# Reading an antibody interface on an SLH domain-containing protein

The target is an SLH domain-containing protein from a Chloroflexota bacterium, possibly just one domain of it. The binder is an antibody Fv, with heavy and light variable domains.

Target sequence: MSRSVALGAILPPLTGTIFSPYAGITRVDMAYYMARAYAVATGSEAAISSGPPEGWEDISLLTQQQQDDVNRICGLGVTNGATSTTFSPYLDVSKEHMSLFLARLMRSTGN

Starting binder: VH: QVQLVQSGAEVKKPGSSVKVSCKASGYTSTFLIVHWVRQAPGQGLEWIGYIIRGEGRIEYNQKFKDKATITADESTNTAYMELSSLRSEDTAVYYCARIGIKSSYWGQGTLVTVSS VL: DIQMTQSPSTLSASVGDRVTITCSASSSEGYNHWYQQKPGKAPKLLIYTVSRLASGVPARFSGSGSGTEFTLTISSLQPDDFATYYCHQISENSVTFGQGTKVEVK

Folding the sequences together gives this model.
């Protein structure tokens, strides 16, 4: 199964309309879906990166799973956070950002 | 570096109110989370609530929902906590804190004494 | 809401002793952390994310645990380590400290 097909099967369905299912997705929700998609496409979970030197300022309220997924996708290079020290977990992901993150995720899966 | 500087000690009578300030320096994050924690004499740490600056989201410990009001002024990097209907058991040191992942920063504490 | 219970509440020890403090949480939503507090001072982060040392914390401190059970260990107690220690968890709807463990001179 190609990595692009595996990613398409896991991410919220794209029914021929451009990214409408993603319009209300928060950045922490995006982290969950992309970490899970990576694991299915590659057969293993992405490593949990250490994040910024003092950690992300604004993810301490998240669950263990959510914090790990934020650090997984940042370690993959999907996003570099909202600022150098904040992730902004509750902001919605724009269509432009979702497309960018998907492209980066595809590259991280090895081609 | 982050410093949190709190307003000075207060002596209050039962039934009155007090407003404690907490000014942050060295940080300008739009999503800085500021916590309030109290410690009665000889007792442990007790979480009161937090505010997420910028978003304005506020959460309270159920015990303090009718006692404490947390606000912030974005233009001055200052958080506030007001305590109403003060009673003697509200006598405590009140801290503001930025509780992060790898680090935390606490104000020096504000002693509020409630006595007749 | 997460409830956290520490044991013991007070511990008498001598310099050089190995000290162990335990913390039991009612659930495991957030990561466990440990704070040190000395009289008249604000709490100081000691261990974050179960087992990681905060900046400037000596290597004699260690944290461990899984699920809902966590341990703080001081391998060889030093004079600077007489303090109260708190376990701590945080989530969106619950921020909880354990009741504290006072480590005092024997």
């Amino acid at each position: 199964m190609s990595r692009s097909v595996a990613l398409g099967a896991i991410l919220p369905p794209l029914t021929g309309t451009i990214f409408s299912p993603y319009a209300g997705i928060t950045r922490v929700d995006m982290a969950y879906y992309m970490a899970r998609a990576y694991a299915v496409a590659t057969g293993s979970e992405a490593a949990i990166s250490s994040g910024p030197p003092e950690g992300w300022e604004d993810i301490s309220l998240l669950t263990q799973q959510q914090q790990d997924d934020v650090n997984r996708i940042c370690g993959l290079g999907v996003t570099n956070g909202a600022t150098s020290t904040t992730f902004s977990p509750y902001l919605d992901v724009s269509k432009e950002h979702m497309s960018l993150f998907l492209a980066r995720l595809m590259r991280s899966t090895g081609n | 570096q982050v410093q949190l500087v709190q307003s000075g000690a207060e002596v209050k009578k039962p039934g009155s109110s007090v407003k404690v300030s907490c000014k942050a320096s060295g940080y300008t994050s739009t999503f800085l989370i500021v916590h309030w924690v109290r410690q009665a004499p000889g007792q442990g740490l007790e979480w009161i609530g937090y505010i997420i600056r910028g978003e304005g989201r506020i959460e309270y410990n159920q015990k303090f929902k009718d006692k404490a009001t947390i606000t912030a002024d974005e233009s001055t990097n200052t958080a506030y906590m007001e305590l109403s209907s003060l009673r003697s058991e509200d006598t405590a040191v009140y801290y503001c804190a930025r509780i992060g992942i790898k680090s935390s920063y606490w104000g020096q504490g504000t002693l509020v004494t409630v006595s007749s | 809401d997460i409830q956290m219970t520490q044991s013991p509440s007070t511990l008498s020890a001598s310099v050089g002793d190995r000290v162990t403090i335990t913390c039991s949480a009612s659930s495991s939503e957030g990561y466990n952390h440990w704070y040190q507090q000395k009289p008249g001072k604000a709490p100081k982060l000691l261990i974050y994310t179960v087992s990681r040392l905060a900046s400037g914390v000596p290597a004699r401190f260690s944290g461990s645990g899984s699920g809902t059970e966590f341990t703080l260990t001081i391998s060889s107690l030093q004079p600077d380590d007489f303090a109260t220690y708190y376990c701590h968890q945080i989530s969106e709807n619950s921020v909880t400290f354990g009741q504290g463990t006072k480590v005092e001179v024997k």

The target's site comprises a loop from Ser50 to Thr63, helical Gln64, Gln67 and Asp68, and a second loop around Ser88. Numbering is sequential along each chain, rather than by an antibody scheme.

Every structure and outcome here is computed; nothing is measured in a laboratory. Each variant is built on and compared with the reference, the best design so far.

## Light-chain Glu29→Asp/Ile90→Met

How do these substitutions alter recognition of the target?

Prediction: Recognition improves. In CDR-L1, Asp29 keeps the backbone hydrogen bond to target Gln64. In CDR-L3, Met90 packs against target Ser60 and Leu61, as isoleucine does. Flexible methionine may fit better, but the unchanged contacts do not explain the gain. This variant becomes the reference.

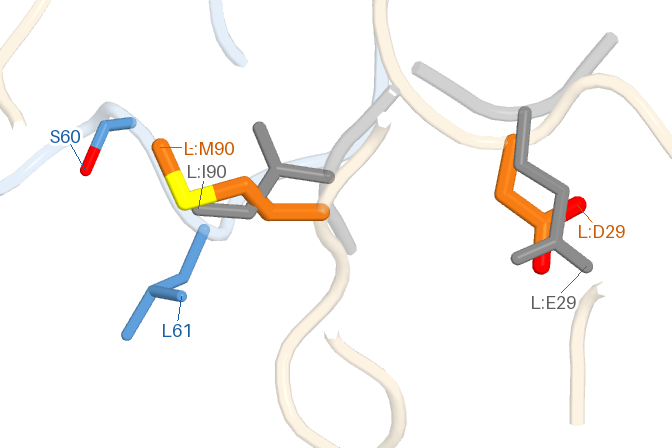
Light-chain Ile90→Met and Glu29→Asp with target Ser60 and Leu61, showing old side chains in gray, new ones in orange and target residues in blue. Dashes in these pictures mark polar contacts in a single prediction; only those that persist from model to model count as bonds in the text.

## Heavy-chain Ser103→Tyr/light-chain Tyr31→Leu

True or false: this pair changes binding very little.

Prediction: False; binding deteriorates sharply. In the reference, heavy-chain Ser103 (CDR-H3) hydrogen-bonds to target Glu54, while light-chain Tyr31 (CDR-L1) lies against target Gln64 and Gln67 and hydrogen-bonds to Asp68. The variant cannot be placed reliably. Added bulk at the first position or the missing hydroxyl at the second could be responsible.

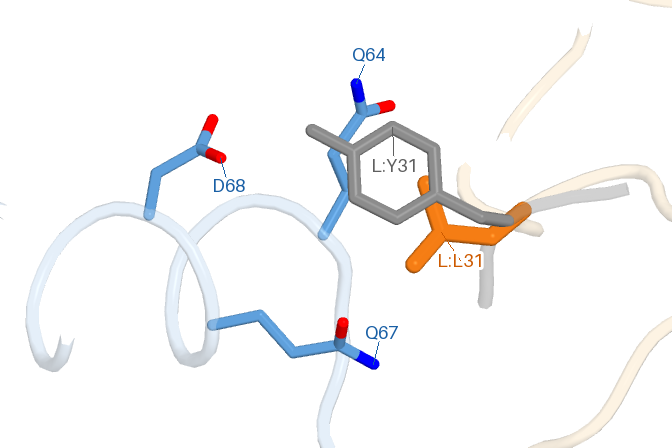
Light-chain Tyr31→Leu with target Gln64, Gln67 and Asp68.

## Heavy-chain Glu55→Asp/light-chain Met90→Tyr

Do these substitutions damage binding?

Prediction: They do, severely. In the reference, heavy-chain Glu55 (CDR-H2) rests against target Tyr90, and light-chain Met90 against target Ser60 and Leu61. The variant's binding position is too uncertain to read contacts from. A rigid ring may crowd a space that accepts isoleucine or methionine, or the shorter aspartate may fall short.

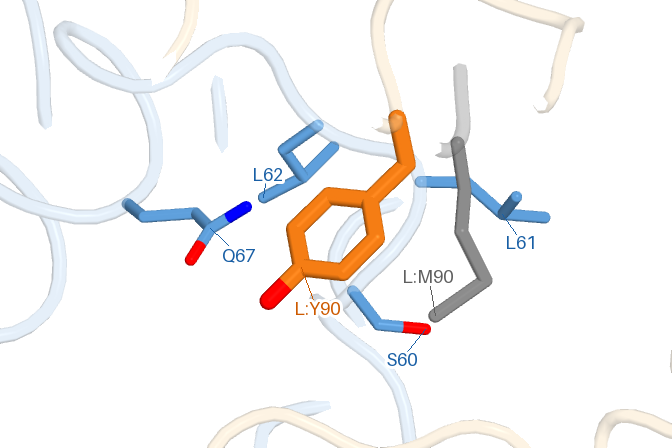
Light-chain Met90→Tyr with target Ser60, Leu61, Leu62 and Gln67.

## Heavy-chain Gly100→Ser/Ile101→Thr

Which binds more strongly, this variant or the reference?

Prediction: The variant appears stronger. Within CDR-H3, Gly100 only grazes target Ser60, whereas Ser100 hydrogen-bonds to the backbone of target Glu54. Thr101 retains isoleucine's packing against target Ile59 and Ser60 and adds hydrogen bonds to the Trp56 backbone. Heavy-chain Ser103 gains a bond to target Glu54's backbone as Lys102 loses one. Small hydroxyl side chains seem to suit this loop's exposed backbone, and both are carried forward.

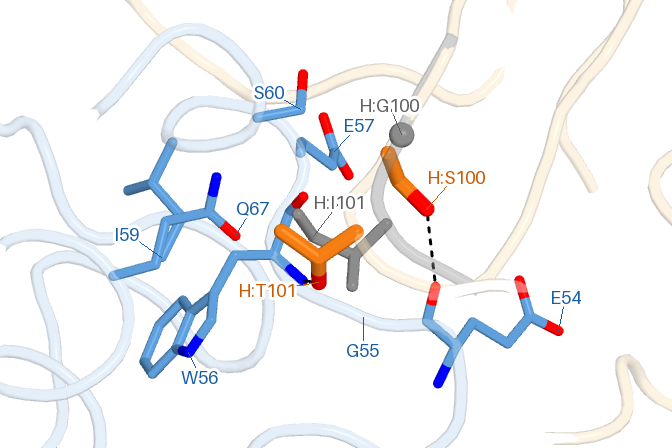
Heavy-chain Gly100→Ser and Ile101→Thr with target Glu54 through Glu57, Ile59 and Ser60.

## Heavy-chain Tyr27→Ile/Ser100→Ile

Is this variant a stronger binder than the reference?

Prediction: No, weaker. In CDR-H1, Ile27 loses tyrosine's faint contact with target Glu57. Ile100 packs against that glutamate but cannot supply serine's hydrogen bond to the target Glu54 backbone. Heavy-chain Thr101 and Ser103 also lose bonds to the target backbone, though Lys102 regains one. The disturbed polar network is a plausible cause.

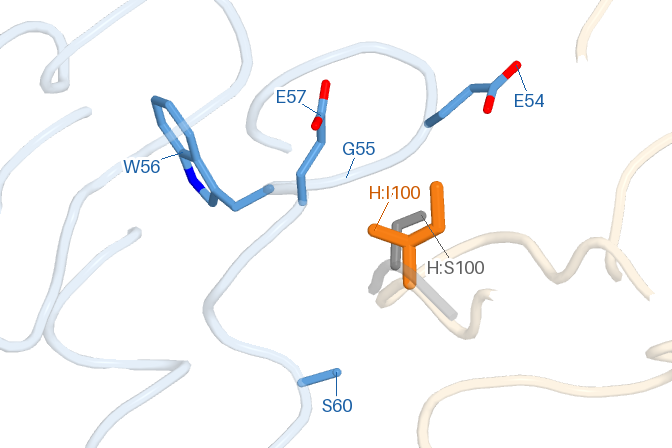
Heavy-chain Ser100→Ile with target Glu54 through Glu57 and Ser60.

## Heavy-chain Tyr50→Ile/light-chain Tyr31→Thr

Could this pair give a tighter hold on the target?

Prediction: No, a looser hold. Heavy-chain Tyr50 (CDR-H2) packs against target Leu61, which isoleucine hardly reaches. Light-chain Thr31 keeps contact with target Gln64 but loses Gln67 and the Asp68 hydrogen bond. The binder shifts, pulling heavy-chain Ile33 off target Asp58 and Leu61 and bringing heavy-chain Glu55 near the like-charged Asp58. Either tyrosine's reach may be needed to seat the antibody.

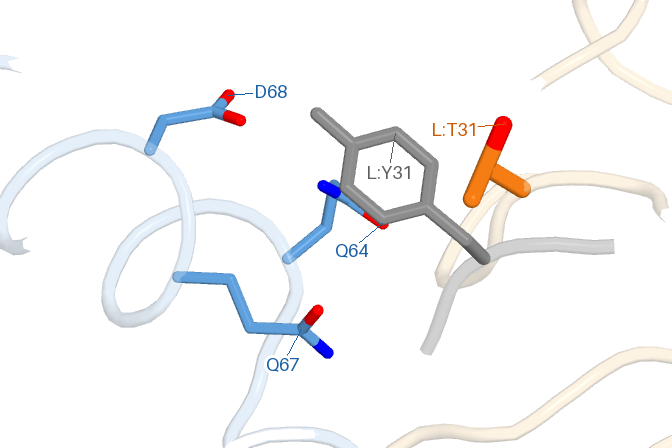
Light-chain Tyr31→Thr with target Gln64, Gln67 and Asp68.

## Heavy-chain Ile99→Phe/light-chain Gly30→Tyr

How do these substitutions affect recognition?

Prediction: Recognition improves. Heavy-chain Phe99 (CDR-H3) preserves isoleucine's backbone hydrogen bond to target Ser60. Light-chain Tyr30 (CDR-L1) trades glycine's backbone bond to target Gln64 for packing against Leu62 and Thr63. Covering that surface may outweigh losses elsewhere, including heavy-chain Ile33's contact with target Asp58, though neither substitution is tested alone. Both join the reference.

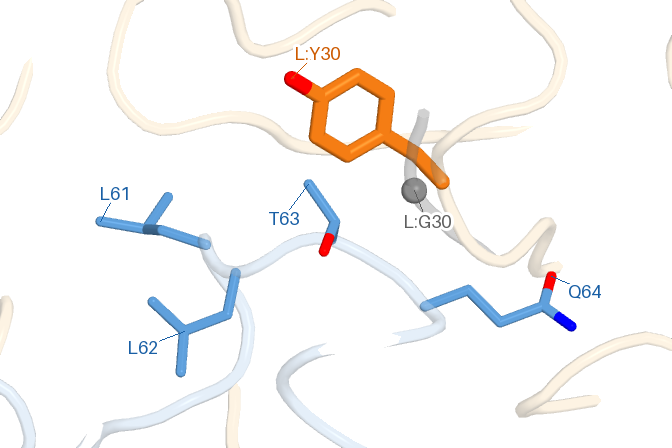
Light-chain Gly30→Tyr with target Leu61 through Gln64.

## Heavy-chain Phe31→Asp/Phe99→Tyr

True or false: this pair leaves binding much as it is.

Prediction: True. In CDR-H1, Phe31 only brushes target Asp58 and Ser88. Asp31 hydrogen-bonds to that serine but puts negative charge beside the aspartate, effects that may cancel. Tyr99 loses the backbone bond to target Ser60, and heavy-chain Ser103 loses its bond to target Glu54, without evident cost. The reference stays.

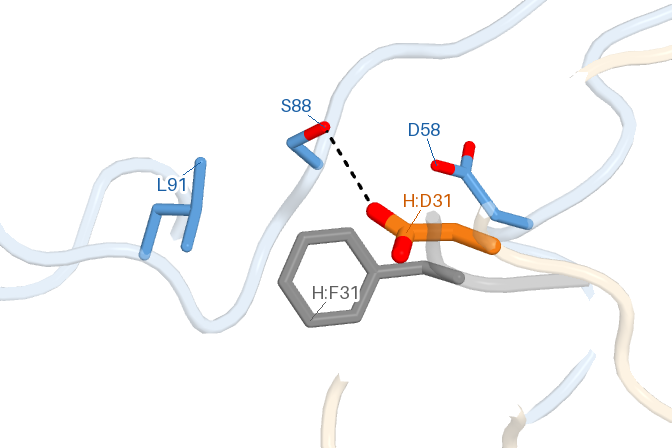
Heavy-chain Phe31→Asp with target Asp58, Ser88 and Leu91.

## Heavy-chain His35→Val/Arg98→Tyr

Assess whether this pair damages binding.

Prediction: It doesn't; binding is stable. Val35 (CDR-H1) gives up histidine's marginal contact with target Leu61. Tyr98 (CDR-H3) replaces arginine's salt bridge to target Glu57 with packing, suggesting that the charge pair is dispensable. Neither substitution is kept.

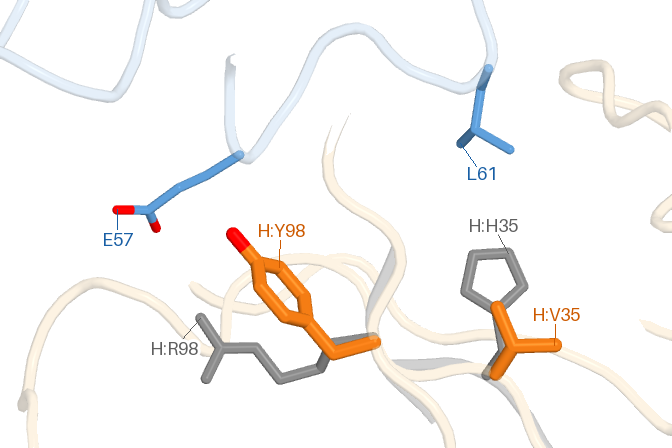
Heavy-chain Arg98→Tyr and His35→Val with target Glu57 and Leu61.

## Heavy-chain Phe31→Leu/Phe99→Lys

Rank this variant against the reference: which binds more strongly?

Prediction: Neither; they look equivalent. Leu31 drops phenylalanine's light contacts with target Asp58 and Ser88. Lys99 loses the backbone bond to target Ser60 and only skims it and Glu57, forming no salt bridge. Both positions seem tolerant, and the reference is retained.

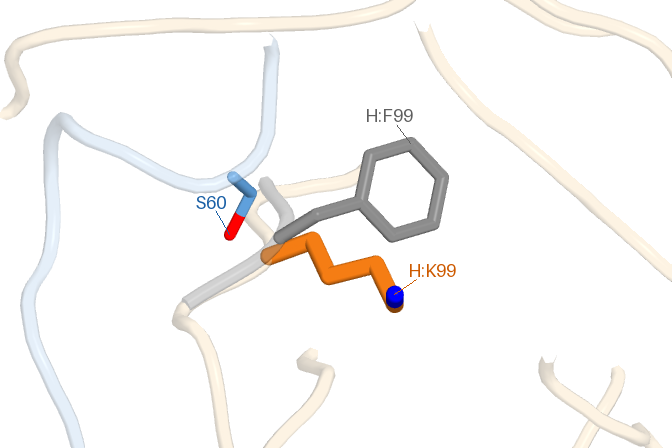
Heavy-chain Phe99→Lys with target Ser60.

## Heavy-chain Ser100→Val/light-chain Tyr30→Asp

Does this variant bind more strongly than the reference?

Prediction: No, more weakly. Heavy-chain Val100 packs against target Gly55 and Glu57 but forfeits serine's hydrogen bonds to Glu54 and Ser60. Light-chain Asp30 scarcely reaches target Leu62 and Thr63, which tyrosine covers. The result echoes heavy-chain Ser100→Ile, although the lost ring may matter too.

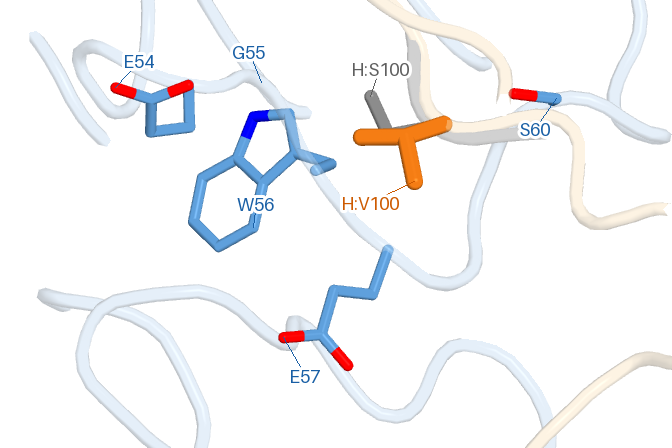
Heavy-chain Ser100→Val with target Glu54 through Glu57 and Ser60.

## Heavy-chain Thr101→Val/light-chain Tyr30→Arg

Could these substitutions tighten the hold?

Prediction: No, the hold is far looser. Valine has threonine's shape without its hydroxyl. Heavy-chain Val101 keeps only the backbone-to-backbone bond with target Trp56, losing a second bond, the packing on Trp56 and Ile59, and the Ser60 bond. Light-chain Arg30 leaves target Leu62 and Thr63 for a backbone bond to Gln64 and a salt bridge with Asp68. Light-chain Glu92 also releases target Leu61. The new charge pair apparently cannot offset these losses.

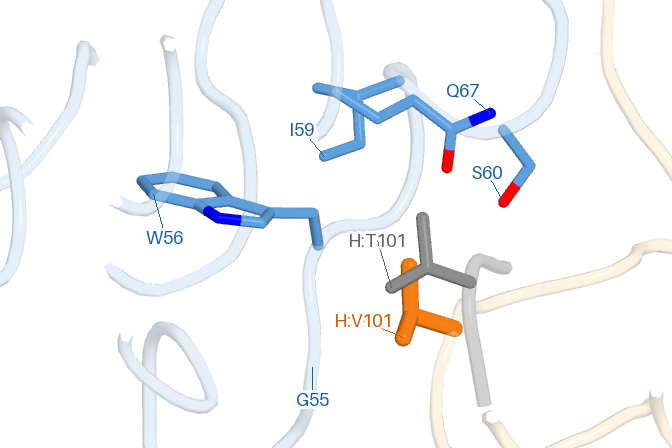
Heavy-chain Thr101→Val with target Gly55, Trp56, Ile59, Ser60 and Gln67.

## Heavy-chain Ser103→Pro/Tyr105→Phe

How does this pair alter recognition?

Prediction: Recognition worsens. In CDR-H3, Pro103 loses serine's hydrogen bond to target Glu54, and Phe105 loses tyrosine's slight contact with it. Heavy-chain Ser100 and Thr101 both lose backbone bonds to target Ser60, suggesting that rigid proline may distort the binder's loop.

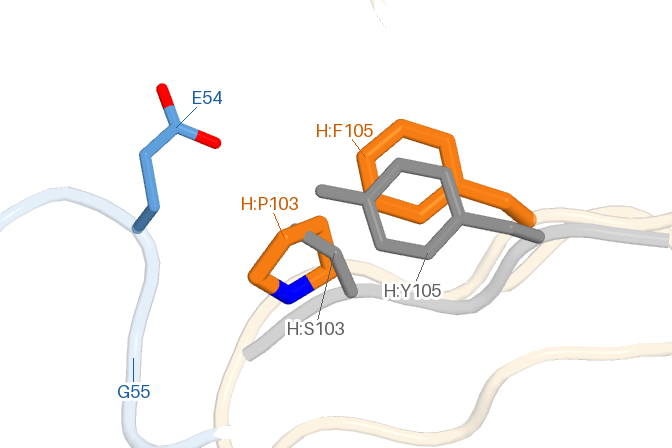
Heavy-chain Ser103→Pro and Tyr105→Phe with target Glu54 and Gly55.

## Heavy-chain Ser29→Thr/Arg98→Lys

True or false: these substitutions make little difference to binding.

Prediction: True. Thr29 (CDR-H1) sheds serine's fleeting contacts with target Glu57 and Thr86. Lys98 keeps the positive charge and the salt bridge to target Glu57, while heavy-chain Ile33 regains contact with target Asp58. These conservative changes are not carried forward.

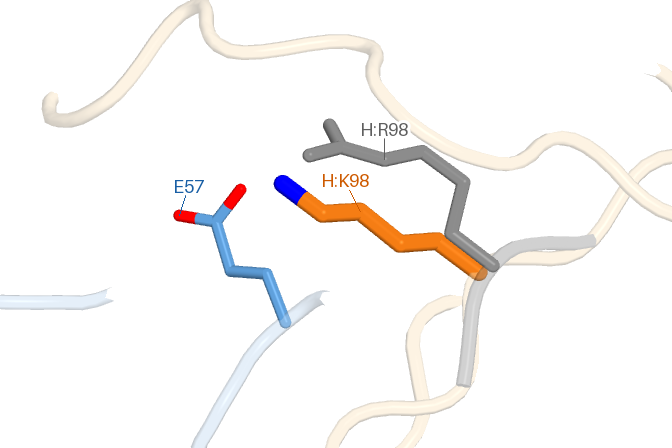
Heavy-chain Arg98→Lys with target Glu57.

## Heavy-chain Ser29→His/Ser103→Gly

Does this pair damage binding?

Prediction: It doesn't; binding holds steady. His29 makes no lasting contact where serine grazes target Glu57 and Thr86. Gly103 gives up the hydrogen bond to target Glu54. That bond therefore seems optional, and the setbacks with tyrosine or proline here may reflect bulk, rigidity or their partner substitutions. The reference stands.

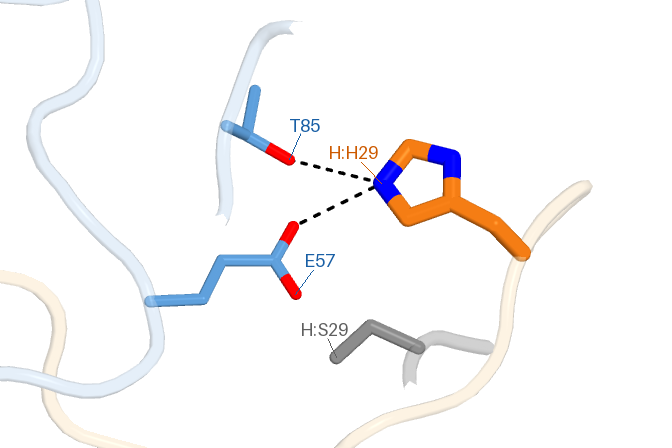
Heavy-chain Ser29→His with target Glu57 and Thr85, the old binder laid onto the new pose.

## The resulting design

The best design combines heavy-chain Ile99→Phe/Gly100→Ser/Ile101→Thr with light-chain Glu29→Asp/Gly30→Tyr/Ile90→Met. It is predicted to bind far better than the starting antibody, with a confidently modelled interface.

Final binder: VH: QVQLVQSGAEVKKPGSSVKVSCKASGYTSTFLIVHWVRQAPGQGLEWIGYIIRGEGRIEYNQKFKDKATITADESTNTAYMELSSLRSEDTAVYYCARFSTKSSYWGQGTLVTVSS VL: DIQMTQSPSTLSASVGDRVTITCSASSSDYYNHWYQQKPGKAPKLLIYTVSRLASGVPARFSGSGSGTEFTLTISSLQPDDFATYYCHQMSENSVTFGQGTKVEVK

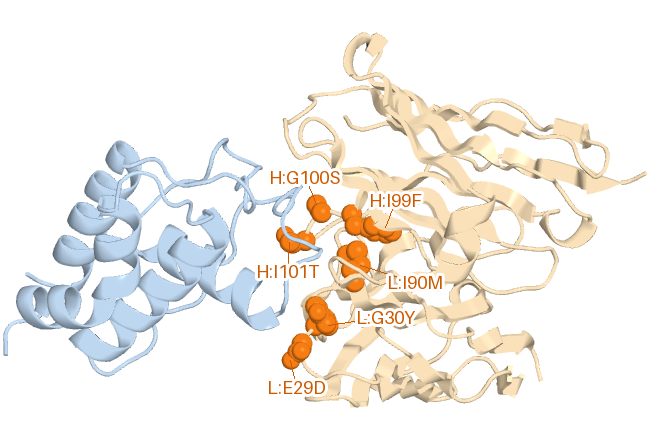
The final complex, with the target pale blue, the binder pale orange and side chains that differ from the start as orange spheres.

## What this target wants from a binder

Because substitutions come in pairs, individual preferences are inferences. Along the target's Glu54–Ser60 stretch, the predictions favor small hydroxyl side chains, heavy-chain Ser100 and Thr101, that hydrogen-bond to its backbone. Heavy-chain Lys102, never varied, bonds to the backbone of target Ser50 and Pro52.

Around target Leu61, they favor packing from heavy-chain Tyr50 and flexible light-chain Met90, alongside light-chain Glu92's backbone bond. Further along, they favor light-chain Tyr30 covering target Leu62 and Thr63, and light-chain Tyr31 reaching target Asp68.

Heavy-chain positions 29, 31, 35, 98 and 99 appear tolerant, and salt bridges do not seem decisive. The predictions argue against branched hydrophobic residues at heavy-chain 100 and 101, tyrosine or proline at heavy-chain 103, tyrosine at light-chain 90, charged residues at light-chain 30, and smaller replacements for heavy-chain Tyr50 or light-chain Tyr31.